Student: The target is a cytochrome c class II protein from Rhodocyclales; the sequence shown may be only one domain of it.
Target: MQPSSNAMTSSRRWRAVPWAWLIALGCAGQPLASPAAEPLALQGIMKEMGRGMQAIVDGTSREDYAAVEKAALAIAGHPQPPLGEKMRLMAFVGTDAPRYKAMDGAAHDSATALAKAAKGGNGEDVIAAFHRLQSSCLACHQTFRKPFVEQFHGKADGRR
Starting binder, 90 residues: DEEGELSEEEIEEAAEFLGEDLPDNIREEILESIKSGEPKEEYKKNFSDEVKAFVKKLARIVQAFFGGDPDEISEEEYDEALAELVRRLQ

Predicted complex (target, then binder):
């Protein structure tokens, strides 16, 4: 339950972000080039979780449920961004904070459920649990990611 | 939950403070320190107990919201929270 409070996130997270330049290069390799967007640790965290989702698909296709379990646990136990970024995200979600918390909890629960399904070795259970995980991620992104991008890159042009 | 963590109302209020405005006395003290031009280490030591308590309380709410440990706000996390408030006021 409390493995997400790891020492790695709290002890050296700012010095562990030398790849901020690499994140910018990675963004340049993607069609969504965000102009002047500062690299957030959250972006690296989400990118790593995306690689975990790919590993789940690969493991399921090969019936390698140990690999599926490992990837699901890594998603459930992903590191948290630094406190300042958490504050920025919480400010962004505003009065939707309780809804964001519920969706985030559903995503974490879905990842944990997928790990348990993989440990049981039943492929149909894995597929069902992965569907719930994908649905949870999509729901949160549709609710919060799209308005976040609009607010930071296109709509607010107040004072510079 | 009703017993272990912050209420939904407390979370919504903290998000509104972060998104809208700080209490006037907190905002004014932080802005005064920024205008003084003192180095970051100097002004964080000179903030009133009220400002320090507010920053810690806000940090605890944010940690609880994201599933972190609200009782273990490190000195580094306090500094991060203060720096974010300073950034938002500039």
């Amino acid at each position: 339950m409390q493995p997400s409070s790891n020492a790695m996130t709290s002890s050296r997270r700012w010095r562990a972000v030398p790849w901020a330049w690499l994140i910018a290069l990675g963004c340049a390799g993607q069609p969504l080039a965000s102009p002047a967007a500062e690299p957030l640790a959250l972006q690296g965290i989400m990118k790593e979780m995306g690689r975990g989702m790919q590993a789940i698909v690969d493991g399921t296709s090969r019936e390698d449920y140990a690999a599926v379990e490992k990837a699901a646990l890594a998603i459930a136990g992903h590191p948290q961004p630094p406190l300042g970024e958490k504050m920025r995200l919480m400010a962004f979600v505003g009065t939707d904070a309780p809804r964001y918390k519920a969706m985030d909890g559903a995503a974490h629960d879905s990842a944990t459920a997928l790990a348990k399904a993989a440990k049981g070795g039943n492929g149909e259970d894995v597929i069902a649990a992965f569907h719930r995980l994908q649905s949870s991620c999509l729901a949160c992104h549709q609710t919060f990611r799209k308005p976040f991008v609009e607010q930071f890159h296109g709509k607010a042009d107040g004072r510079r | 939950d009703e017993e272990g963590e912050l209420s939904e109302e407390e979370i919504e209020e903290a998000a509104e403070f972060l998104g809208e405005d700080l209490p006037d006395n907190i905002r004014e003290e932080i802005l005064e320190s920024i205008k003084s031009g003192e180095p970051k280490e100097e002004y964080k030591k000179n903030f009133s107990d009220e400002v320090k308590a507010f920053v810690k309380k806000l940090a605890r709410i944010v940690q609880a919201f994201f599933g972190g440990d609200p009782d273990e706000i490190s000195e580094e996390e306090y500094d991060e929270a203060l720096a974010e408030l300073v950034r938002r006021l500039q």
Every structure, contact and ranking discussed here is a computer prediction, not a laboratory measurement.

Student: The first step changes the starting design, our first reference, by I11T + A59G + E80D. Binder I11, in helix 1, touches target M90. A59, in helix 4, only brushes target L83. E80, in helix 5, packs against L83 and its side chain hydrogen-bonds to L83's backbone. What happens?

Tutor: It ranks level with the reference, which therefore stays. T11 still reaches M90, but D80 only grazes target P82, L83 and G84, probably because aspartate is shorter than glutamate. Binder I73 gains contact with L83, while F65 loses a backbone hydrogen bond to target K101.

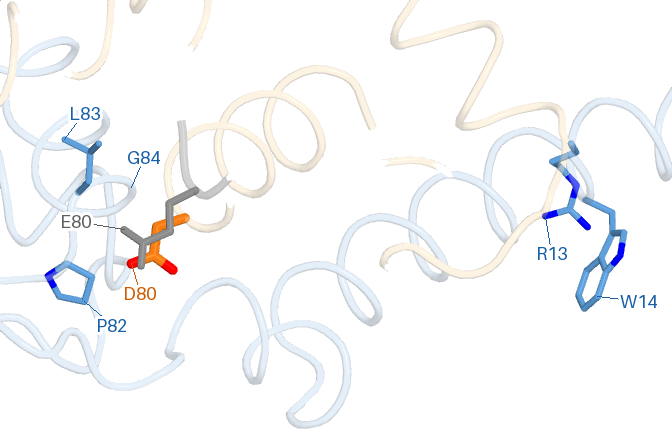
Binder E80D beside target P82, L83 and G84, with the old side chain gray, the new one orange and target residues blue. These views use one predicted model apiece and draw its polar contacts as dashes; some don't hold up in repeat predictions, and the text doesn't count them.

Student: Next come I11G + A14W + A81F. In the reference, I11 and A14 both sit on target M90 from helix 1, and A81 in helix 5 rests on target M87.

Tutor: This variant ranks lower, so the reference is kept. G11 has no steady contact, W14 stays on M90, and F81 covers both L83 and M87. The whole pose shifts, though: L18 loses M87 and E80 loses its hydrogen bond. Phenylalanine is far larger than alanine, which may help push the helix out of place.

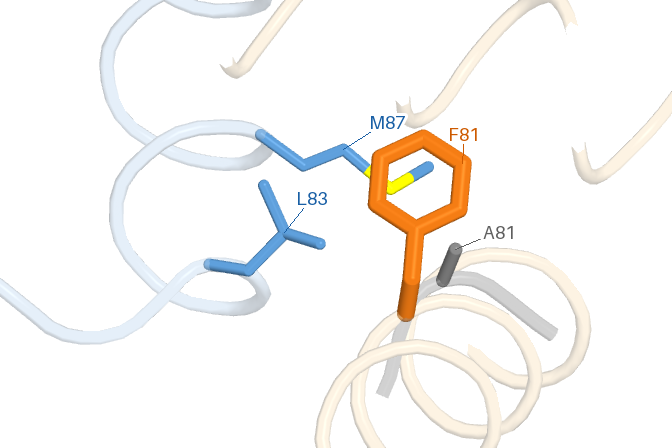
Binder A81F near target L83 and M87, with the old binder laid onto the new pose.

Student: What about three mutations in helix 5: E77F + E80T + A81I? E77 packs on target L83, E80 holds L83 as before, and A81 touches M87.

Tutor: It is expected to be a much weaker binder, and the reference stands. F77 and T80 still touch L83, and I81 reaches L83 and M87, yet E80's hydrogen bond is gone and V62 in helix 4 loses target L83 and K86. Added bulk at 81 may cost more than it brings, but the three mutations can't be separated.

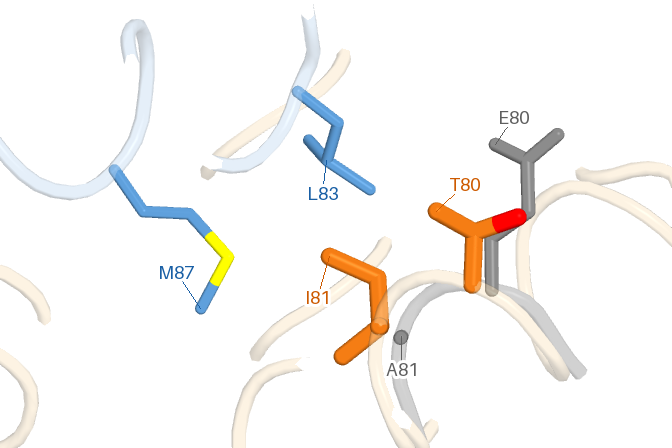
Binder E80T and A81I near target L83 and M87, with the old binder laid onto the new pose.

Student: Now A59M + F66W + A81G. F66, in helix 4, packs on target K86, L89, M90 and Y100, and its backbone hydrogen-bonds to target Q80.

Tutor: No real change in rank, so nothing is carried forward. W66 keeps the backbone bond and most of the packing, losing M90, while its side chain adds a hydrogen bond to K86's backbone. M59 now packs on L83, Q63 lets go of it, and G81 only brushes the target. Tryptophan is also a large aromatic, which likely explains why it can stand in for F66.

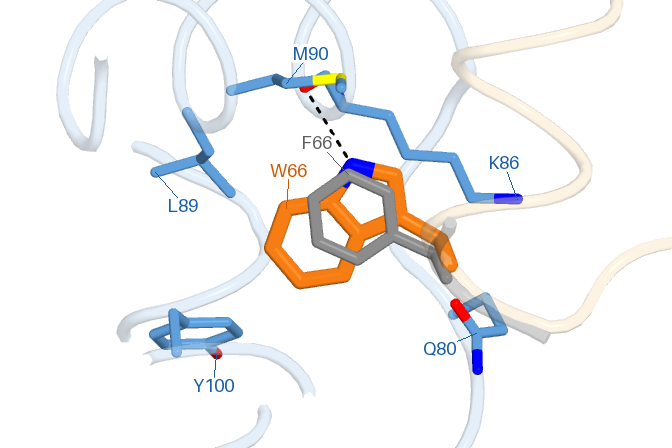
Binder F66W among target Q80, K86, L89, M90 and Y100.

Student: The following step is V62W + G67T + E84N. V62 packs on target L83, K86, M87 and M90; G67, in a loop, grazes Q80 and K101; E84 in helix 5 touches G84 and M87 and forms a salt bridge with target R88.

Tutor: It ranks far lower, and the reference is unchanged. The model finds no reliable placement for this variant, so there are no new contacts to interpret. One plausible factor is size: tryptophan is much bulkier than the valine it replaces in a crowded spot.

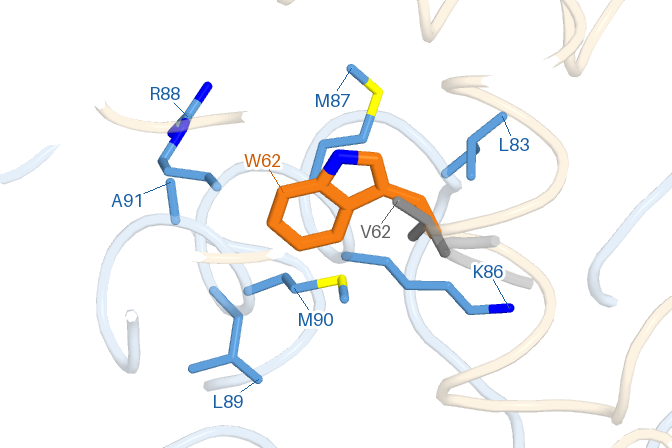
Binder V62W near target L83, K86, M87 and M90, with the variant laid onto the earlier design's pose.

Student: Then I11L + A15F + I61K. I11 touches target M90, A15 sits on target G94 one helical turn along, and I61 in helix 4 just brushes M90.

Tutor: It holds level, and the reference remains. L11 moves its contact to target P98, F15 stays on G94, and K61 has no steady contact. Swapping one greasy side chain for another at 11 probably preserves the character of that edge.

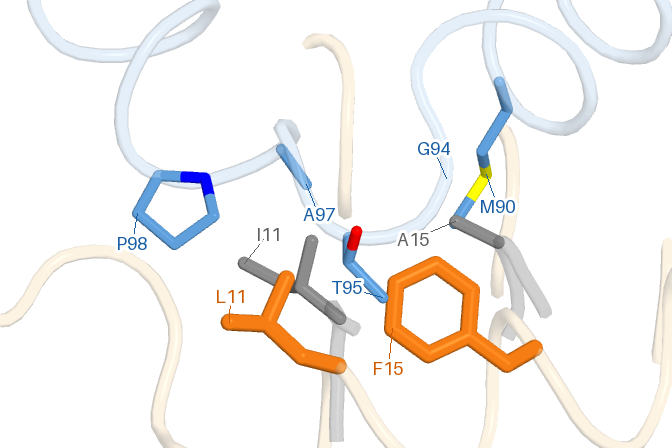
Binder I11L and A15F near target M90, G94, A97 and P98.

Student: Consider E16Y + E77K + E84K. E16 has no steady contact, E77 packs on L83, and E84 pairs with R88.

Tutor: This is predicted to be a far weaker binder, so it is dropped. Again no trustworthy pose emerges. The likeliest problem is charge: K84 would put a positive side chain where a negative one had been paired with positive R88.

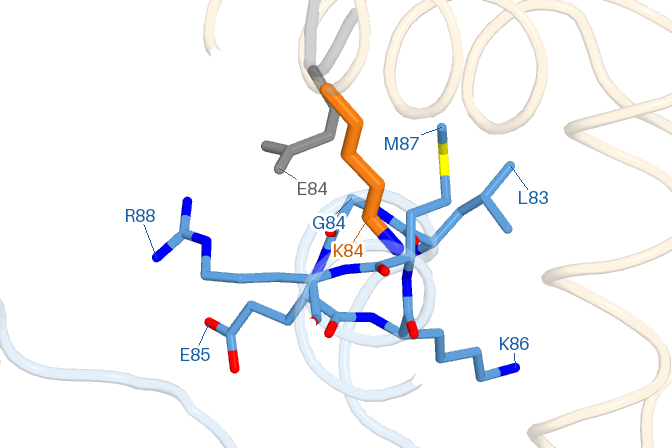
Binder E84K near target G84, M87 and R88, with the variant laid onto the earlier design's pose.

Student: How about E12L + L18M + L85T? E12 has no steady contact, L18 packs on target M87, M90 and A91, and L85 in helix 5 touches M87.

Tutor: The ranking barely moves, and the reference stays. L12 gains target T95 and P98, M18 keeps all three of L18's contacts, and T85 only grazes M87. I11 trades M90 for P98, V62 loses M90, and E80 adds a hydrogen bond to G84's backbone. Methionine is similar in size and greasiness to leucine, which fits its unchanged contacts.

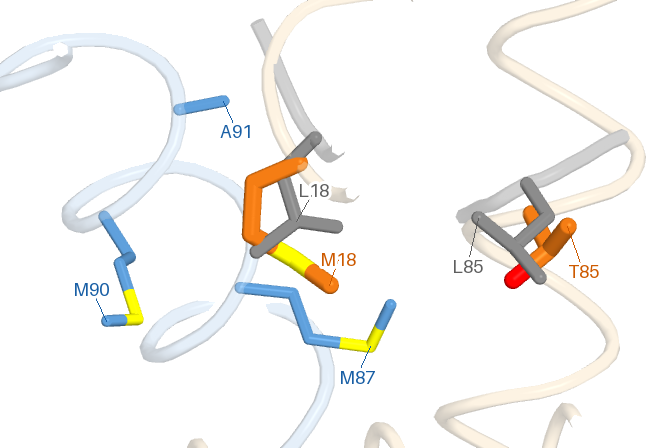
Binder L18M and L85T near target M87, M90 and A91, with the old binder laid onto the new pose.

Student: The next set is A15F + E80D + E84N, changing the residues that hold G94, L83 and R88.

Tutor: It ranks lower; the reference is retained. The pose shifts, with F15 now on M90, A97 and P98. D80 merely brushes P82 and G84, and N84 hydrogen-bonds to G84's backbone but loses R88. Asparagine is neutral, so it can't replace the salt bridge.

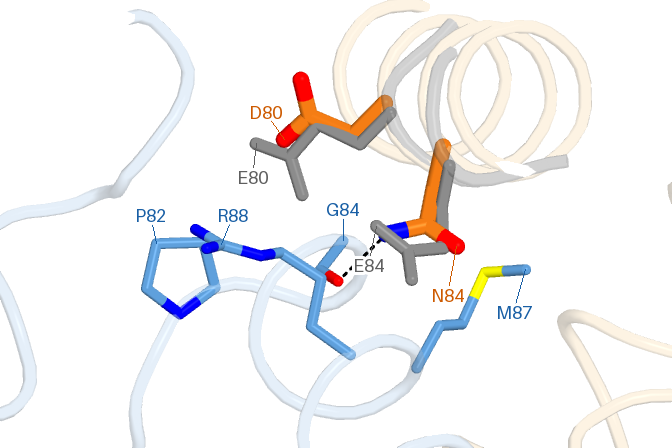
Binder E80D and E84N near target P82, G84, M87 and R88, with the old binder laid onto the new pose.

Student: And L58F + F65Q + E77N? L58 brushes M87. F65, in helix 4, packs on target M90, A97, Y100 and K101, with a backbone hydrogen bond to K101.

Tutor: It falls far below the reference, which is kept. F58 gains M87, but Q65 holds only A97, through packing and a side-chain hydrogen bond to its backbone. N77 hardly meets L83, and I11 and V62 both lose M90. Polar glutamine probably can't make up for the broad greasy surface of phenylalanine.

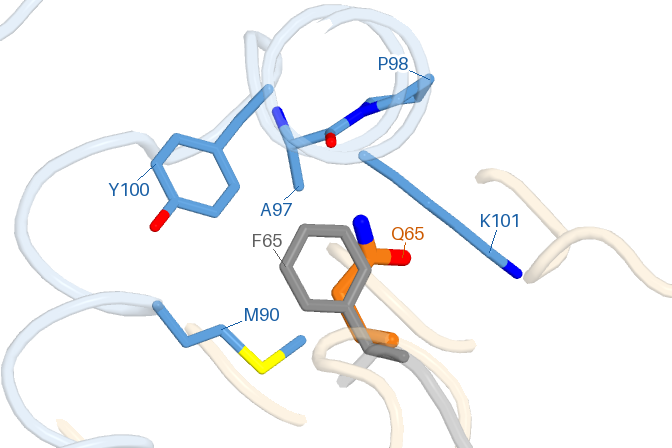
Binder F65Q near target M90, A97, Y100 and K101.

Student: Now I11M + A15L + G68N. I11 touches M90, A15 touches G94, and G68, in a loop, only brushes target Q80.

Tutor: This one ranks higher and becomes the new reference, with all three mutations carried forward. M11 packs on A97 and P98, L15 covers M90 as well as G94, and N68 hydrogen-bonds to Q80. Longer greasy side chains in helix 1 plausibly cover more of the target, though the step doesn't show which mutation matters most.

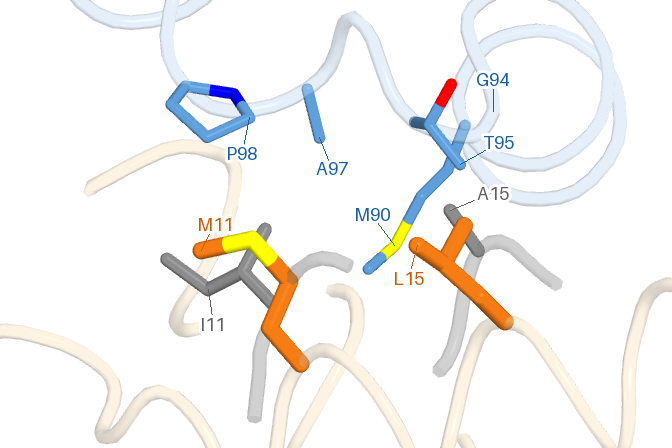
Binder I11M and A15L near target M90, G94, A97 and P98.

Student: From that reference, try L15K + E77S + E80V. L15 packs on M90 and G94, E77 on L83, and E80 on P82 while hydrogen-bonding to L83's backbone.

Tutor: It is expected to bind far more weakly, so the reference holds. No dependable pose is found. Valine can't form the side-chain hydrogen bond that E80 made, which may be part of the loss.

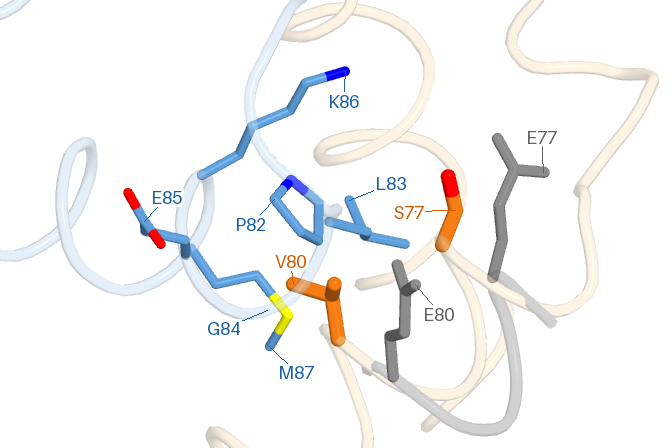
Binder E77S and E80V near target P82, L83 and G84, with the variant laid onto the earlier design's pose.

Student: What do G4D + I61Q + Q63E do? G4 and I61 have no steady contact; Q63, in helix 4, packs on L83 and hydrogen-bonds to target K86.

Tutor: The variant ranks higher, and all three mutations enter the reference. D4 and Q61 still make no steady contact, while E63 keeps L83 and forms a salt bridge with K86. A negative side chain facing a positive one is the likeliest gain, although the other two mutations aren't ruled out.

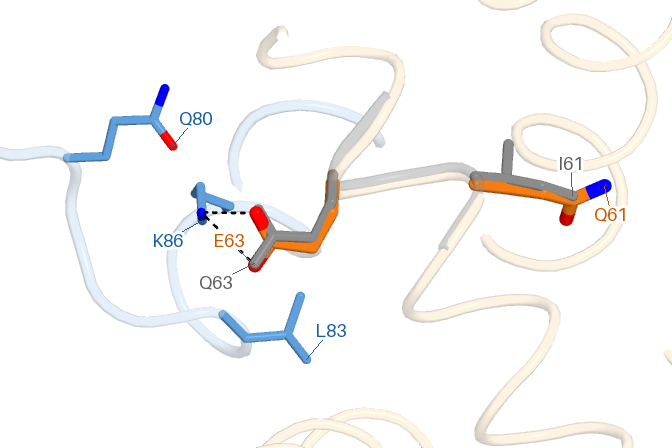
Binder I61Q and Q63E near target Q80, L83 and K86.

Student: Next, L15I + L18F + N68Q, at the residues touching M90 and G94, then M87, M90 and A91, then Q80.

Tutor: It ranks far lower, leaving the reference in place. F18 keeps its three contacts, but I15 only grazes M90, G94 and A97, and Q68 loses the hydrogen bond to Q80. The pose shifts, and F66's backbone bond to Q80 goes too. The bulkier ring at 18 may be what disturbs the fit.

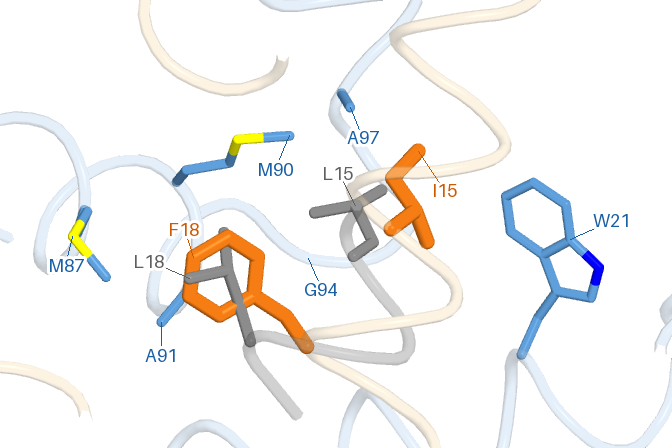
Binder L15I and L18F near target M87, M90, A91 and G94, with the old binder laid onto the new pose.

Student: Then E16R + E28K + K40Q, in helices 1, 2 and 3. None of the three old residues has a steady contact.

Tutor: It comes out even with the reference, which stays. The new residues don't touch the target steadily either, and the only gain is L15 reaching A97. Distance from the interface probably explains the small effect.

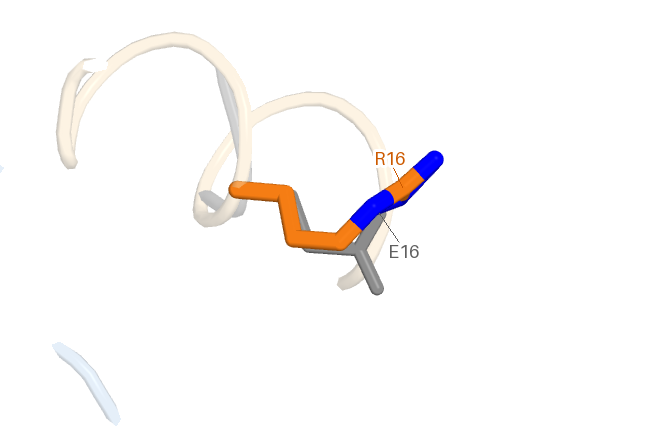
Binder E16R, with no target residue close enough to be drawn.

Student: And L15F + E77R + E84G? L15 packs on M90 and G94, E77 on L83, and E84 on M87 and R88, with the salt bridge to R88.

Tutor: It is predicted to be a weaker binder and isn't adopted. F15 adds A97 and R77 keeps L83, but G84 of the binder only brushes M87. M11 loses P98 and A81 loses M87. Glycine has no side chain to pair with R88, a likely part of the cost.

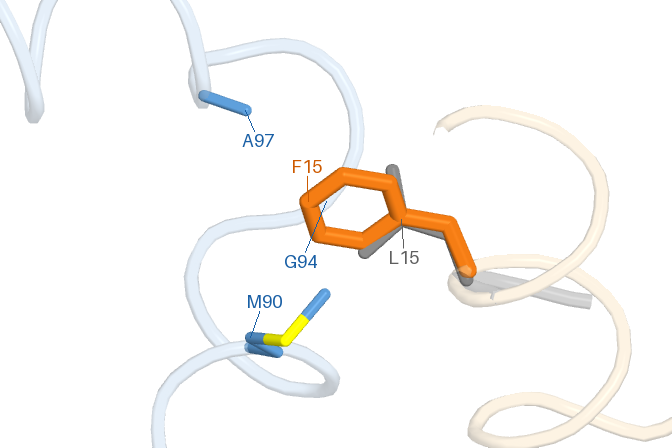
Binder L15F near target M90, G94 and A97, with the old binder laid onto the new pose.

Student: So which design finishes on top?

Tutor: The reference set by G4D + I61Q + Q63E, which also carries I11M + A15L + G68N. It ranks far higher than the starting design, and its predicted interface is confident.
Final binder: DEEDELSEEEMEEALEFLGEDLPDNIREEILESIKSGEPKEEYKKNFSDEVKAFVKKLARQVEAFFGNDPDEISEEEYDEALAELVRRLQ

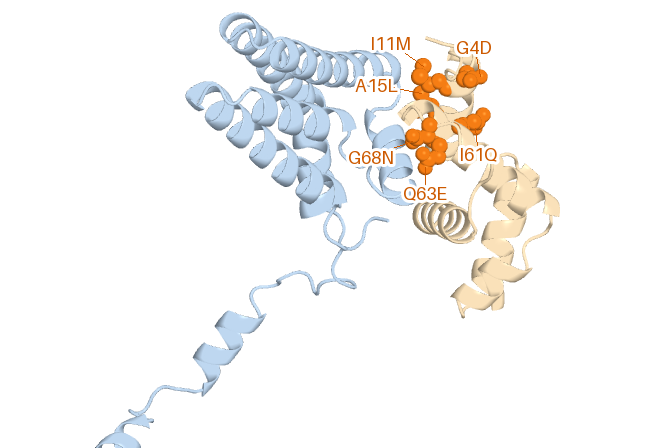
The whole final complex, with the target pale blue, the binder pale orange and the side chains that differ from the start shown as orange spheres.

Student: What does this target want from a binder?

Tutor: The predictions favor a greasy core flanked by negative charge. In helix 1, L18 covers target M87, M90 and A91, and methionine does about as well there. Position 15 favors leucine: phenylalanine ranges from level to worse, and lysine and isoleucine appear only in steps that fall far behind. Position 11 is tolerant, with methionine in the best design.

In helix 4, V62 and F65 are worth keeping, since W62 and Q65 both appear in large losses. Position 66 wants a large aromatic, F or W. E63 suits target K86, and N68 in the loop suits Q80.

In helix 5, E84 answers R88; lysine, asparagine and glycine all come with losses. E80 is the safest choice at its position, as aspartate gives mixed results and threonine and valine accompany large drops. E77 is also best left alone, and position 81 should stay small. Most of these mutations were made in groups, so the lessons are leanings rather than proofs. Binder R87 also sits near R88, a like-charge pairing that no step tests.